# Designing an antibody against an Eikenella corrodens HeH/LEM domain-containing protein

The target is a HeH/LEM domain-containing protein from Eikenella corrodens.

Target sequence: MSERPIIYEPHPVTPERKAELLAQGYCIIDAKYRPADEQQDDPPSASTPKQMKVDELRAELTARGIKFNEKAKKDELLALLEQALAAEKEGGGDGA

Starting Fv, numbered sequentially along each chain: VH: QVQLQQSDAELVKPGASVKISCKASGYLFTIFYMHWAKQKPEQGLEWIGYIDSENGETKYNEKFKGKATLTADKSSSTAYMQLNSLTSEDSAVYFCKRGTGEHWGQGTTLTVSS VL: DIQMTQSPASLSVSVGETVTITCRASENIDNRVAWYQQKQGKSPQLLVYAASKLGDGVPSRFSGSGSGTQYSLKINSLQSEDFGSYYCQHYGQESETFGGGTRLEIK

Here is the predicted structure of the unmutated complex.
């Protein structure tokens, strides 16, 4: 790609969300500056799980291959994703 | 530091069975599906199926029903694939992978030769 | 059963060029597409998932795009380490399908 992909993110952006978007290679611009005719299927609105909407959480869990109940509400989906990420962050030492 | 370590290459005769292992570490084994794929030399990838590592439920590509049997042992964080009634068409590299494919095993080469 | 038709099957290019590889799905797959690079004798490595999200540590010269039934992987300013095979993948709830692959060679 000639330039890093742009993501339009509502501000303020949490430090964790900012770090995750930068790690994915995005250039972050405030959502209020989104060009009028730009049609973009945006990536998840937050890499921090708490900022994700239900559909974004389902998409993330599906892509990672994490099992979840199709009828699960946001809080359950969020807990699953956070559990998976925490276990990987500890490098297997936490045992949570 | 997620790792999927597969068992060593196998050389077997036609008609035999083989069981390939995939030992997982560095993540919560039981909350993910484990998938398997086949790749013949200089050919593409074929999806074989997945297993729910917690309860053992499986889903197979129709092409591999009866050929492959997936199991998992959550106490050892290890997934297994048994291949039955082997023929030369089963000679390939077999991969385990976690979910879609951020993490793959290193592959197990199976050679079926008379 | 979803089919993924990948093209081209092979491509010969020079370092510095821009490459586009395409996959067509037999039906709408709602951006559940991943792209992989595979070096000779190695496991596939994730480049892109969800049609357009870069995997961890993937150089920004790689990008994915598309929707519905048409998806693409683009490599800008090709580097010598980019040669190898590339695969698209549909990942559904019940099954997966790989494209036939694209062998990328240095001209």
């Amino acid at each position: 790609m000639s330039e890093r992909p742009i993501i339009y993110e509502p501000h303020p952006v949490t430090p964790e969300r900012k770090a995750e978007l930068l790690a994915q290679g995005y250039c972050i611009i405030d959502a209020k500056y989104r060009p009028a005719d730009e049609q973009q299927d945006d990536p998840p609105s937050a890499s921090t799980p708490k900022q994700m909407k239900v559909d974004e959480l389902r998409a993330e869990l599906t892509a990672r291959g994490i099992k979840f109940n199709e009828k699960a509400k946001k809080d359950e989906l969020l807990a699953l994703l956070e559990q998976a990420l925490a276990a990987e962050k500890e490098g297997g030492g936490d045992g949570a | 530091q997620v790792q999927l370590q597969q068992s060593d290459a196998e050389l077997v005769k036609p008609g035999a069975s083989v069981k390939i292992s995939c030992k997982a570490s560095g993540y919560l084994f039981t909350i993910f599906y484990m998938h398997w794929a086949k790749q013949k030399p200089e050919q593409g990838l074929e999806w074989i199926g997945y297993i729910d590592s917690e309860n053992g439920e499986t889903k197979y590509n129709e092409k591999f029903k009866g050929k492959a049997t997936l199991t998992a042992d959550k106490s050892s964080s290890t997934a297994y694939m048994q291949l039955n009634s082997l023929t030369s068409e089963d000679s390939a590299v077999y991969f385990c992978k976690r979910g879609t494919g951020e993490h793959w095993g290193q592959g197990t080469t199976l050679t079926v030769s008379s | 059963d979803i089919q993924m038709t990948q093209s081209p099957a092979s491509l010969s290019v020079s370092v510095g060029e821009t490459v586009t590889i395409t996959c067509r799905a037999s039906e709408n797959i709602d951006n559940r597409v991943a792209w992989y690079q595979q070096k000779q004798g190695k496991s596939p490595q994730l480049l892109v998932y969800a049609a357009s999200k870069l995997g961890d540590g993937v150089p920004s010269r790689f990008s994915g795009s598309g929707s519905g039934t048409q998806y693409s992987l683009k490599i800008n300013s090709l580097q010598s380490e980019d040669f190898g095979s590339y695969y698209c993948q549909h990942y559904g709830q019940e099954s997966e399908t790989f494209g036939g692959g694209t062998r990328l060679e240095i001209k």

All structures and binding effects here are computed, and however plausible, none has been measured.

## The CDR loops of VH and VL

Problem 1. What does VH L28I + VL R32E + VL Y91F + VL Q93Y do to the starting design?

Solution. Predicted affinity falls sharply. No reliable pose emerges, so the cause is unclear. In the parent sequence, VH L28 rests against target Q83 and A87, VL Y91 covers target T62 and A63, VL R32 grazes target T62, and VL Q93 hydrogen-bonds to target E70.

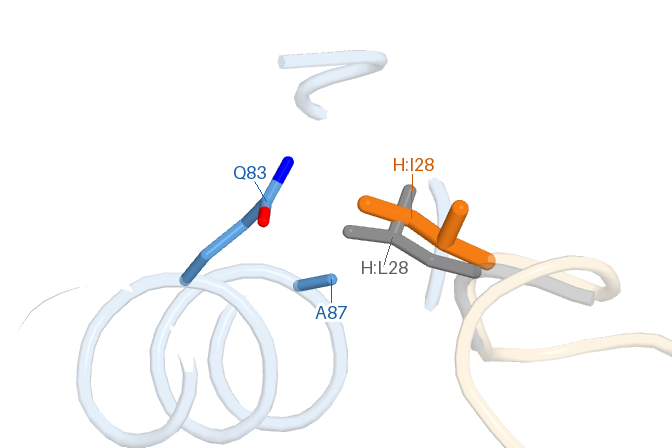
VH L28I on the parent's pose near target Q83 and A87, with old side chains gray, new ones orange and target residues blue. Dashes in these pictures mark polar contacts in a single prediction; a bond that most other predictions lack is treated as absent in the text.

Problem 2. How does VH L28V + VH I31M + VH G99D + VL Y91H fare?

Solution. It is expected to be a much weaker binder, again without a dependable pose. Besides altering VH L28 and VL Y91, it replaces VH I31, which lies against target A84, and puts a charge at VH 99, beside target R64 and G65. Any of these could disturb the fit.

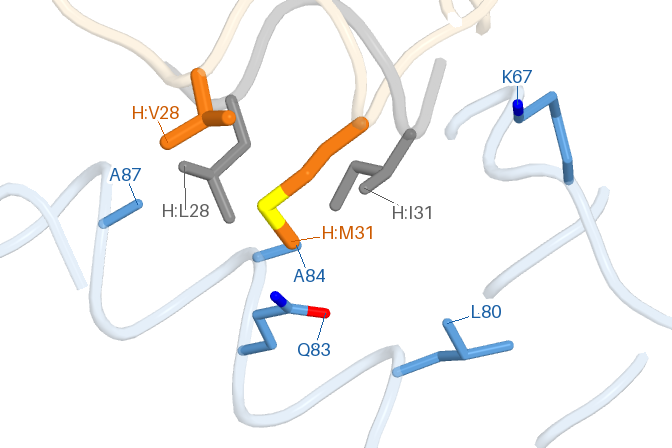
VH I31M + L28V on the parent's pose near target K67, Q83, A84 and A87.

Problem 3. What follows from VH F32Y + VH E54G + VH G101I + VL R32E?

Solution. Predicted affinity rises, and this design becomes the parent sequence. VH Y32 still touches target R64 and I66, but trades contact with A84 for a hydrogen bond to E88, which phenylalanine's ring cannot make. VH I101 lies against target A63 and R64 and bonds backbone to backbone with A63, where glycine had no lasting contact. These gains may outweigh the lost salt bridge between VH E54 and target K67. VL E32 only skims target T62.

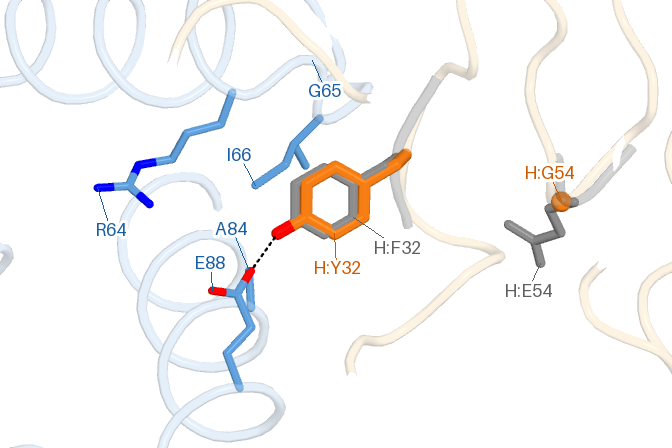
VH F32Y + E54G near target R64, I66 and E88, with the old binder laid onto the new pose.

Problem 4. What is the effect of VH I31L + VH T100G + VL E96S?

Solution. The combination is predicted to be beneficial and is carried forward. VH L31 keeps isoleucine's backbone bond to target K67 and its contact with A84. VH G100 gives up threonine's packing and backbone bond at target A63, while VL 96 makes no lasting contact either way. VH Y33 also loses a backbone bond to target G65. The contacts do not explain the gain.

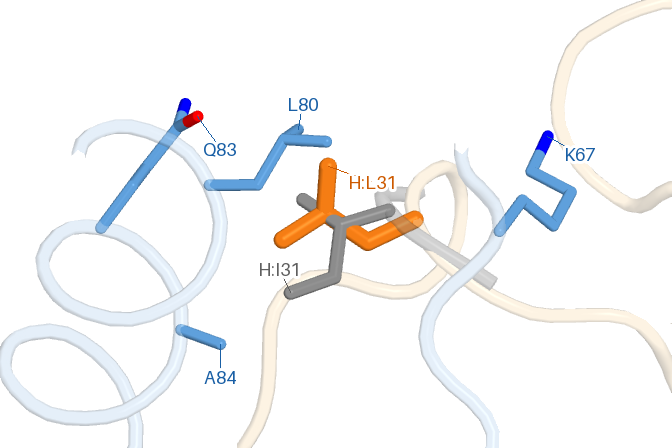
VH I31L near target K67, L80, Q83 and A84.

## CDR-H1 and CDR-H3 at the target's helices and loop

Problem 5. How does VH Y27Q + L28D + L31M compare with the new parent sequence?

Solution. It is predicted to be strongly deleterious. VH D28 swaps nonpolar packing for a hydrogen bond to target Q83, and VH M31 reaches further, to target I66 and Q83. However, target E88 loses its contacts with VH Y27 and V2, its hydrogen bond from VH Y32 and its salt bridge with VH R98. Dismantling this cluster probably costs more than the additions return.

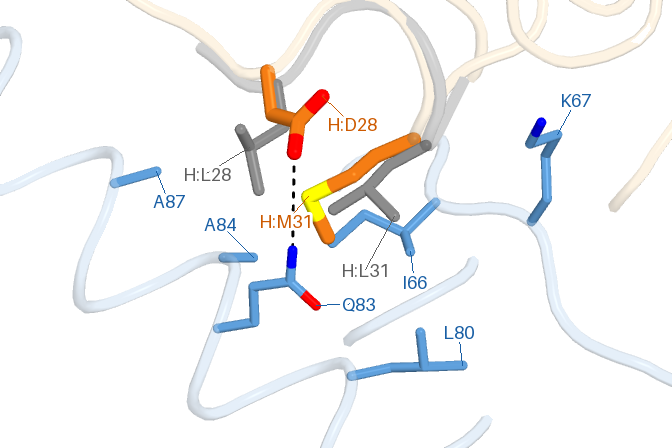
VH L31M + L28D near target I66, Q83, A84 and A87.

Problem 6. What happens with VH Y27N + VH Y33D + VL Q93E?

Solution. Predicted affinity drops steeply. VH D33 adds a salt bridge to target K67, but the pose shifts and VH T30 and L31 lose their backbone bonds to that lysine. VH N27 no longer touches target E88, and VL E93 leaves target F68. A new charge pair seems poor compensation.

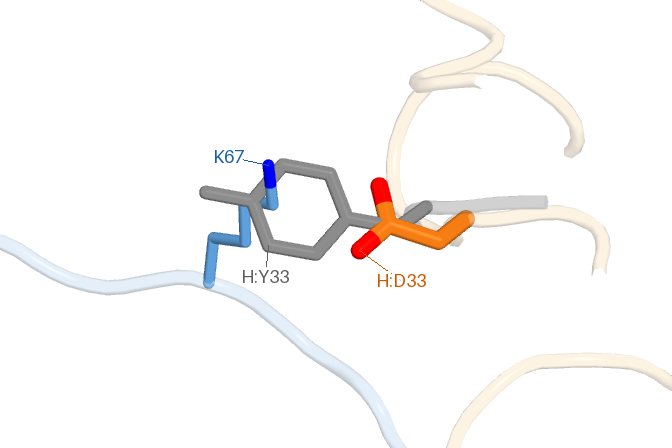
VH Y33D beside target K67.

Problem 7. What should we expect of VH Y33W + G100T + I101L?

Solution. The design is expected to be a far weaker binder. Yet VH W33 keeps target K67 and adds a backbone bond to G65, VH T100 regains its hold on target A63, and VH L101 keeps A63 while reaching R64. The contacts leave the loss unexplained: a fuller-looking interface need not be favored.

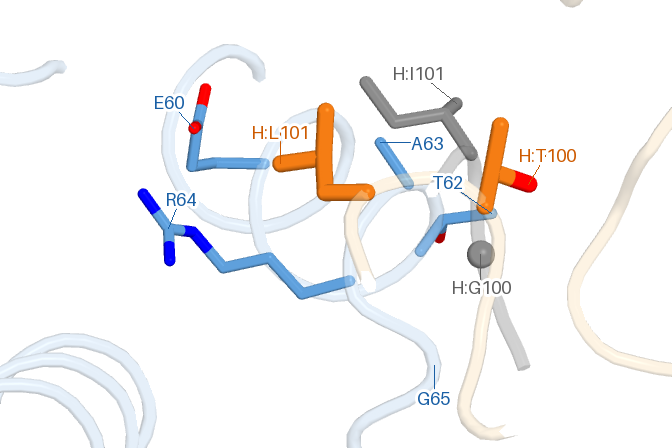
VH G100T + I101L near target T62, A63, R64 and G65.

Problem 8. What does VH G99S + VL G55A change?

Solution. Predicted affinity rises, making this the parent sequence. Glycine at VH 99 only brushed target R64 and G65, whereas serine nestles against G65 and hydrogen-bonds to its backbone. A small polar side chain plausibly suits a glycine's accessible backbone. VL 55 has no lasting target contact before or after, though an indirect contribution is possible.

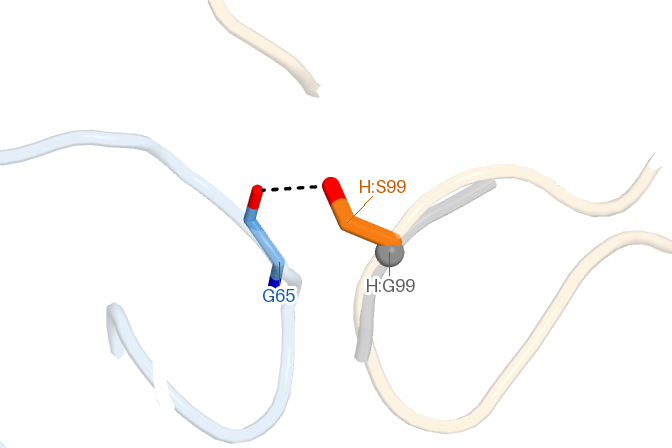
VH G99S beside target G65.

## The target's G65–F68 loop and its flanks

Problem 9. How does VH G26L + Y32K + Y33H + D52N perform?

Solution. It is predicted to be highly deleterious, and no trustworthy pose is found. The mutations remove the VH Y32 ring from target G65 and I66, replace VH Y33 beside target K67, and neutralize VH D52, that lysine's salt-bridge partner. They also add bulk at VH 26, near target A87 and E88. Their separate effects cannot be untangled.

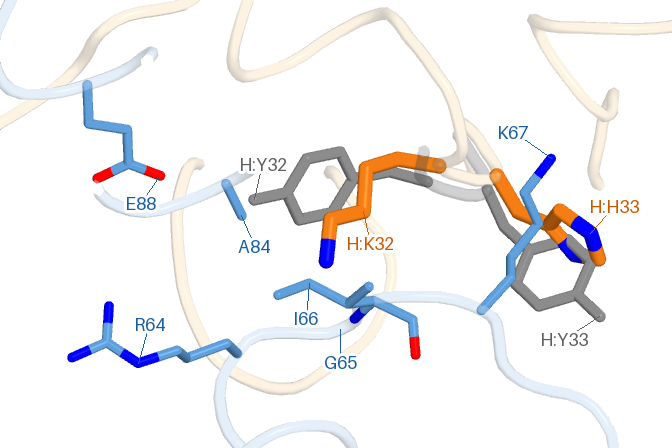
VH Y32K + Y33H on the parent's pose near target G65, I66, K67 and E88.

Problem 10. Where does VH L28H + VH Y33D + VL Q93W leave the design?

Solution. It is expected to be a weaker binder. VH H28 preserves leucine's contacts, but VL W93 loses glutamine's packing and hydrogen bond at target F68. As in design 6, VH D33 pairs with target K67 while the pose moves and the backbone bonds from VH T30 and L31 disappear. VH R98 also approaches target R64, possibly adding repulsion.

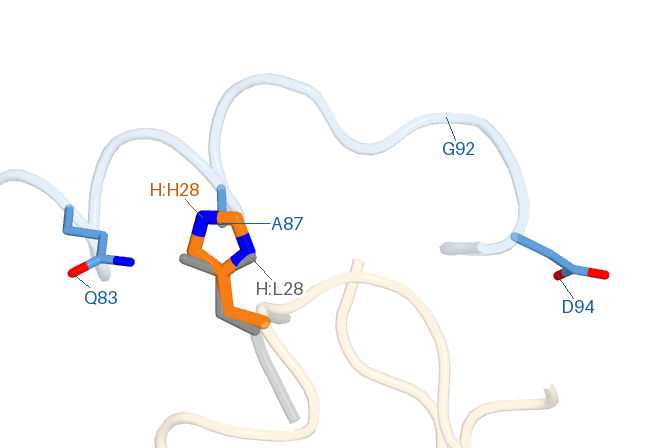
VH L28H near target Q83 and A87.

Problem 11. What results from VH L31I + VH Y33F + VL Y91D?

Solution. Predicted affinity falls a long way. VH I31 and F33 retain their predecessors' contacts, but VL D91 loses the ring's contact with target T62 and A63, and the pose shifts. A short, charged side chain is probably a poor cover for this methyl-bearing patch, although no design tests it alone.

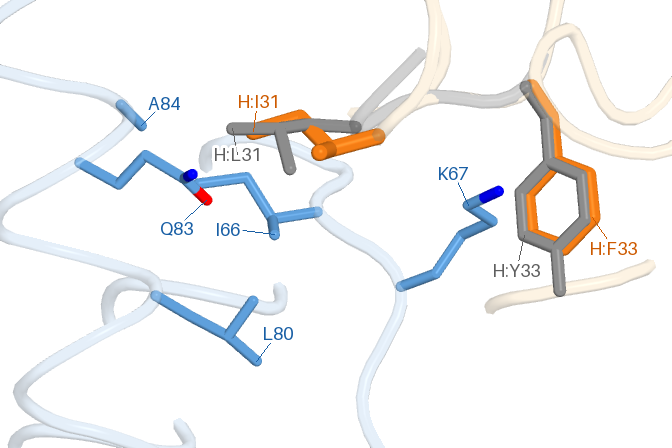
VH L31I + Y33F near target I66, K67 and A84.

Problem 12. How does the interface respond to VH Y32Q + R98F?

Solution. The pair is predicted to be severely deleterious. VH Q32 bonds to the backbone of target R64, abandoning I66 and E88, and VH F98 cannot replace arginine's salt bridge to target E88. The bond from VH S99 to target G65 also goes. With design 5, this suggests that the buried glutamate region depends on its polar partners.

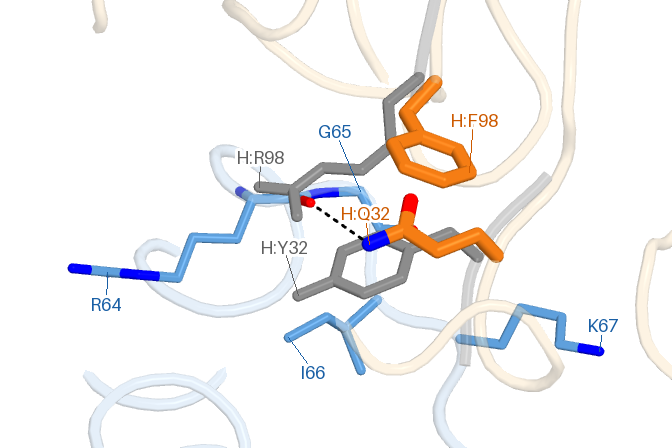
VH Y32Q + R98F near target R64, G65 and I66, with the old binder laid onto the new pose.

Problem 13. What is the outcome of VH L28H + L31Y + Y33Q?

Solution. A much weaker binder is expected. VH Y31 gains a hydrogen bond to target Q83 but loses the backbone bond to K67. VH H28 keeps only target A87, and VH Q33 scarcely reaches target K67. Loosening the grip on the loop may outweigh the new bond to the helix.

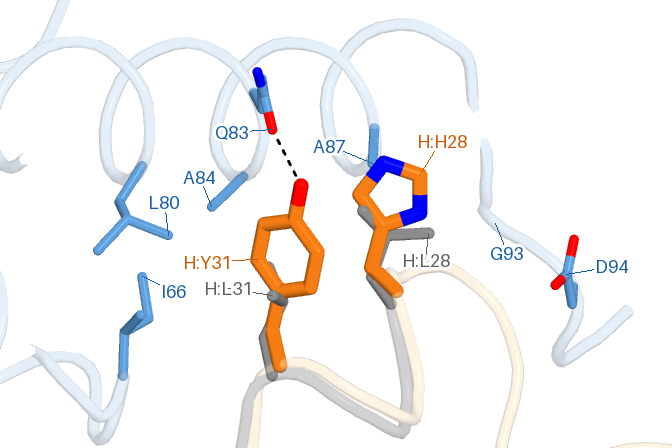
VH L31Y + L28H near target I66, Q83, A84 and A87.

Problem 14. What comes of VH G100F + VH I101A + VL Y91R?

Solution. Predicted affinity plunges, and the pose is too uncertain to interpret. All three positions border target A63 in the parent sequence. Phenylalanine may crowd the space that glycine leaves, alanine offers less surface than isoleucine, and arginine brings charge where a ring lay.

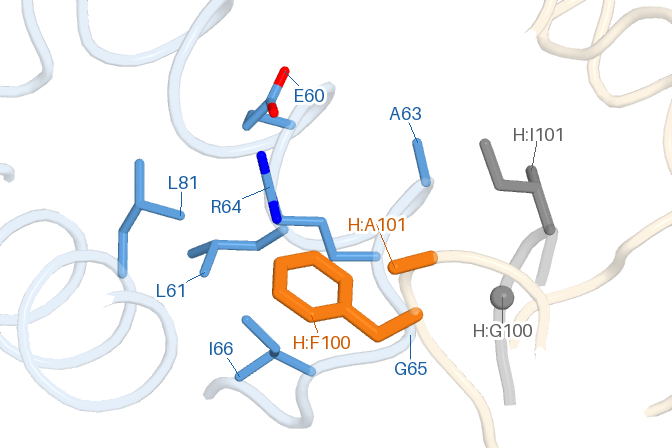
VH G100F + I101A on the parent's pose near target A63, R64 and G65.

Problem 15. How does VH Y27T + Y33S compare?

Solution. Predicted affinity falls. VH T27 merely grazes target E88, and VH S33 no longer reaches target K67. VH L28 loses target A87, and VH T30 and L31 lose their backbone bonds to target K67. The tyrosines may help seat CDR-H1 as a whole.

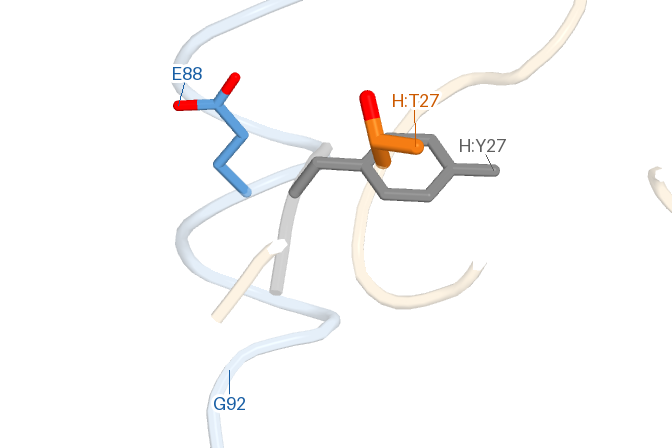
VH Y27T near target E88 and G92.

## The whole interface

Design 8 is the best overall, with a confidently modelled interface and much higher predicted affinity than the start. It carries VH I31L + F32Y + E54G + G99S + T100G + G101I and VL R32E + G55A + E96S.

Final sequence: VH: QVQLQQSDAELVKPGASVKISCKASGYLFTLYYMHWAKQKPEQGLEWIGYIDSGNGETKYNEKFKGKATLTADKSSSTAYMQLNSLTSEDSAVYFCKRSGIEHWGQGTTLTVSS VL: DIQMTQSPASLSVSVGETVTITCRASENIDNEVAWYQQKQGKSPQLLVYAASKLADGVPSRFSGSGSGTQYSLKINSLQSEDFGSYYCQHYGQESSTFGGGTRLEIK

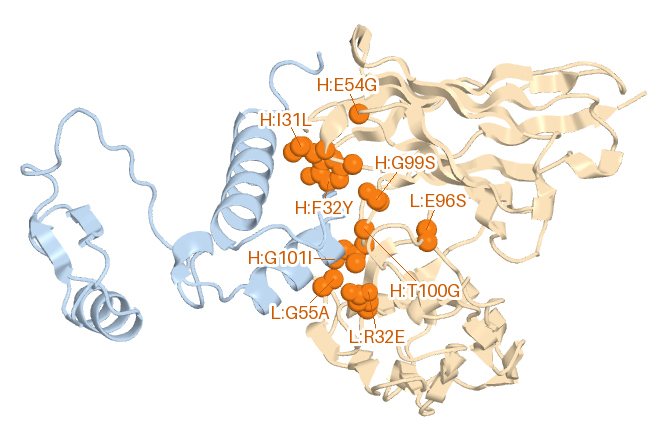
The final complex, with the target pale blue, the binder pale orange and side chains that differ from the start as orange spheres.

Because mutations always arrive in groups, the preferences at each position are inferred. Along the target's G65–F68 loop, the predictions favor backbone bonds from VH T30 and L31 to K67, whose side chain meets the ring of VH Y33 and the charge of VH D52. Small, polar VH S99 and VL Q93 bond to the backbone of target G65 and F68, respectively.

At target E88, they favor a hydrogen-bonding ring at VH 32, a positive charge at VH 98 and packing from VH Y27. Leucines at VH 28 and 31 suit the neighboring target Q83, A84 and A87. Around target A63, they favor VH I101 and VL Y91, with a compact glycine at VH 100.

They argue against stripping target E88 of its partners, replacing the tyrosines at VH 27, VH 33 or VL 91, and trading the backbone bonds to target K67 for a new salt bridge or side-chain hydrogen bond.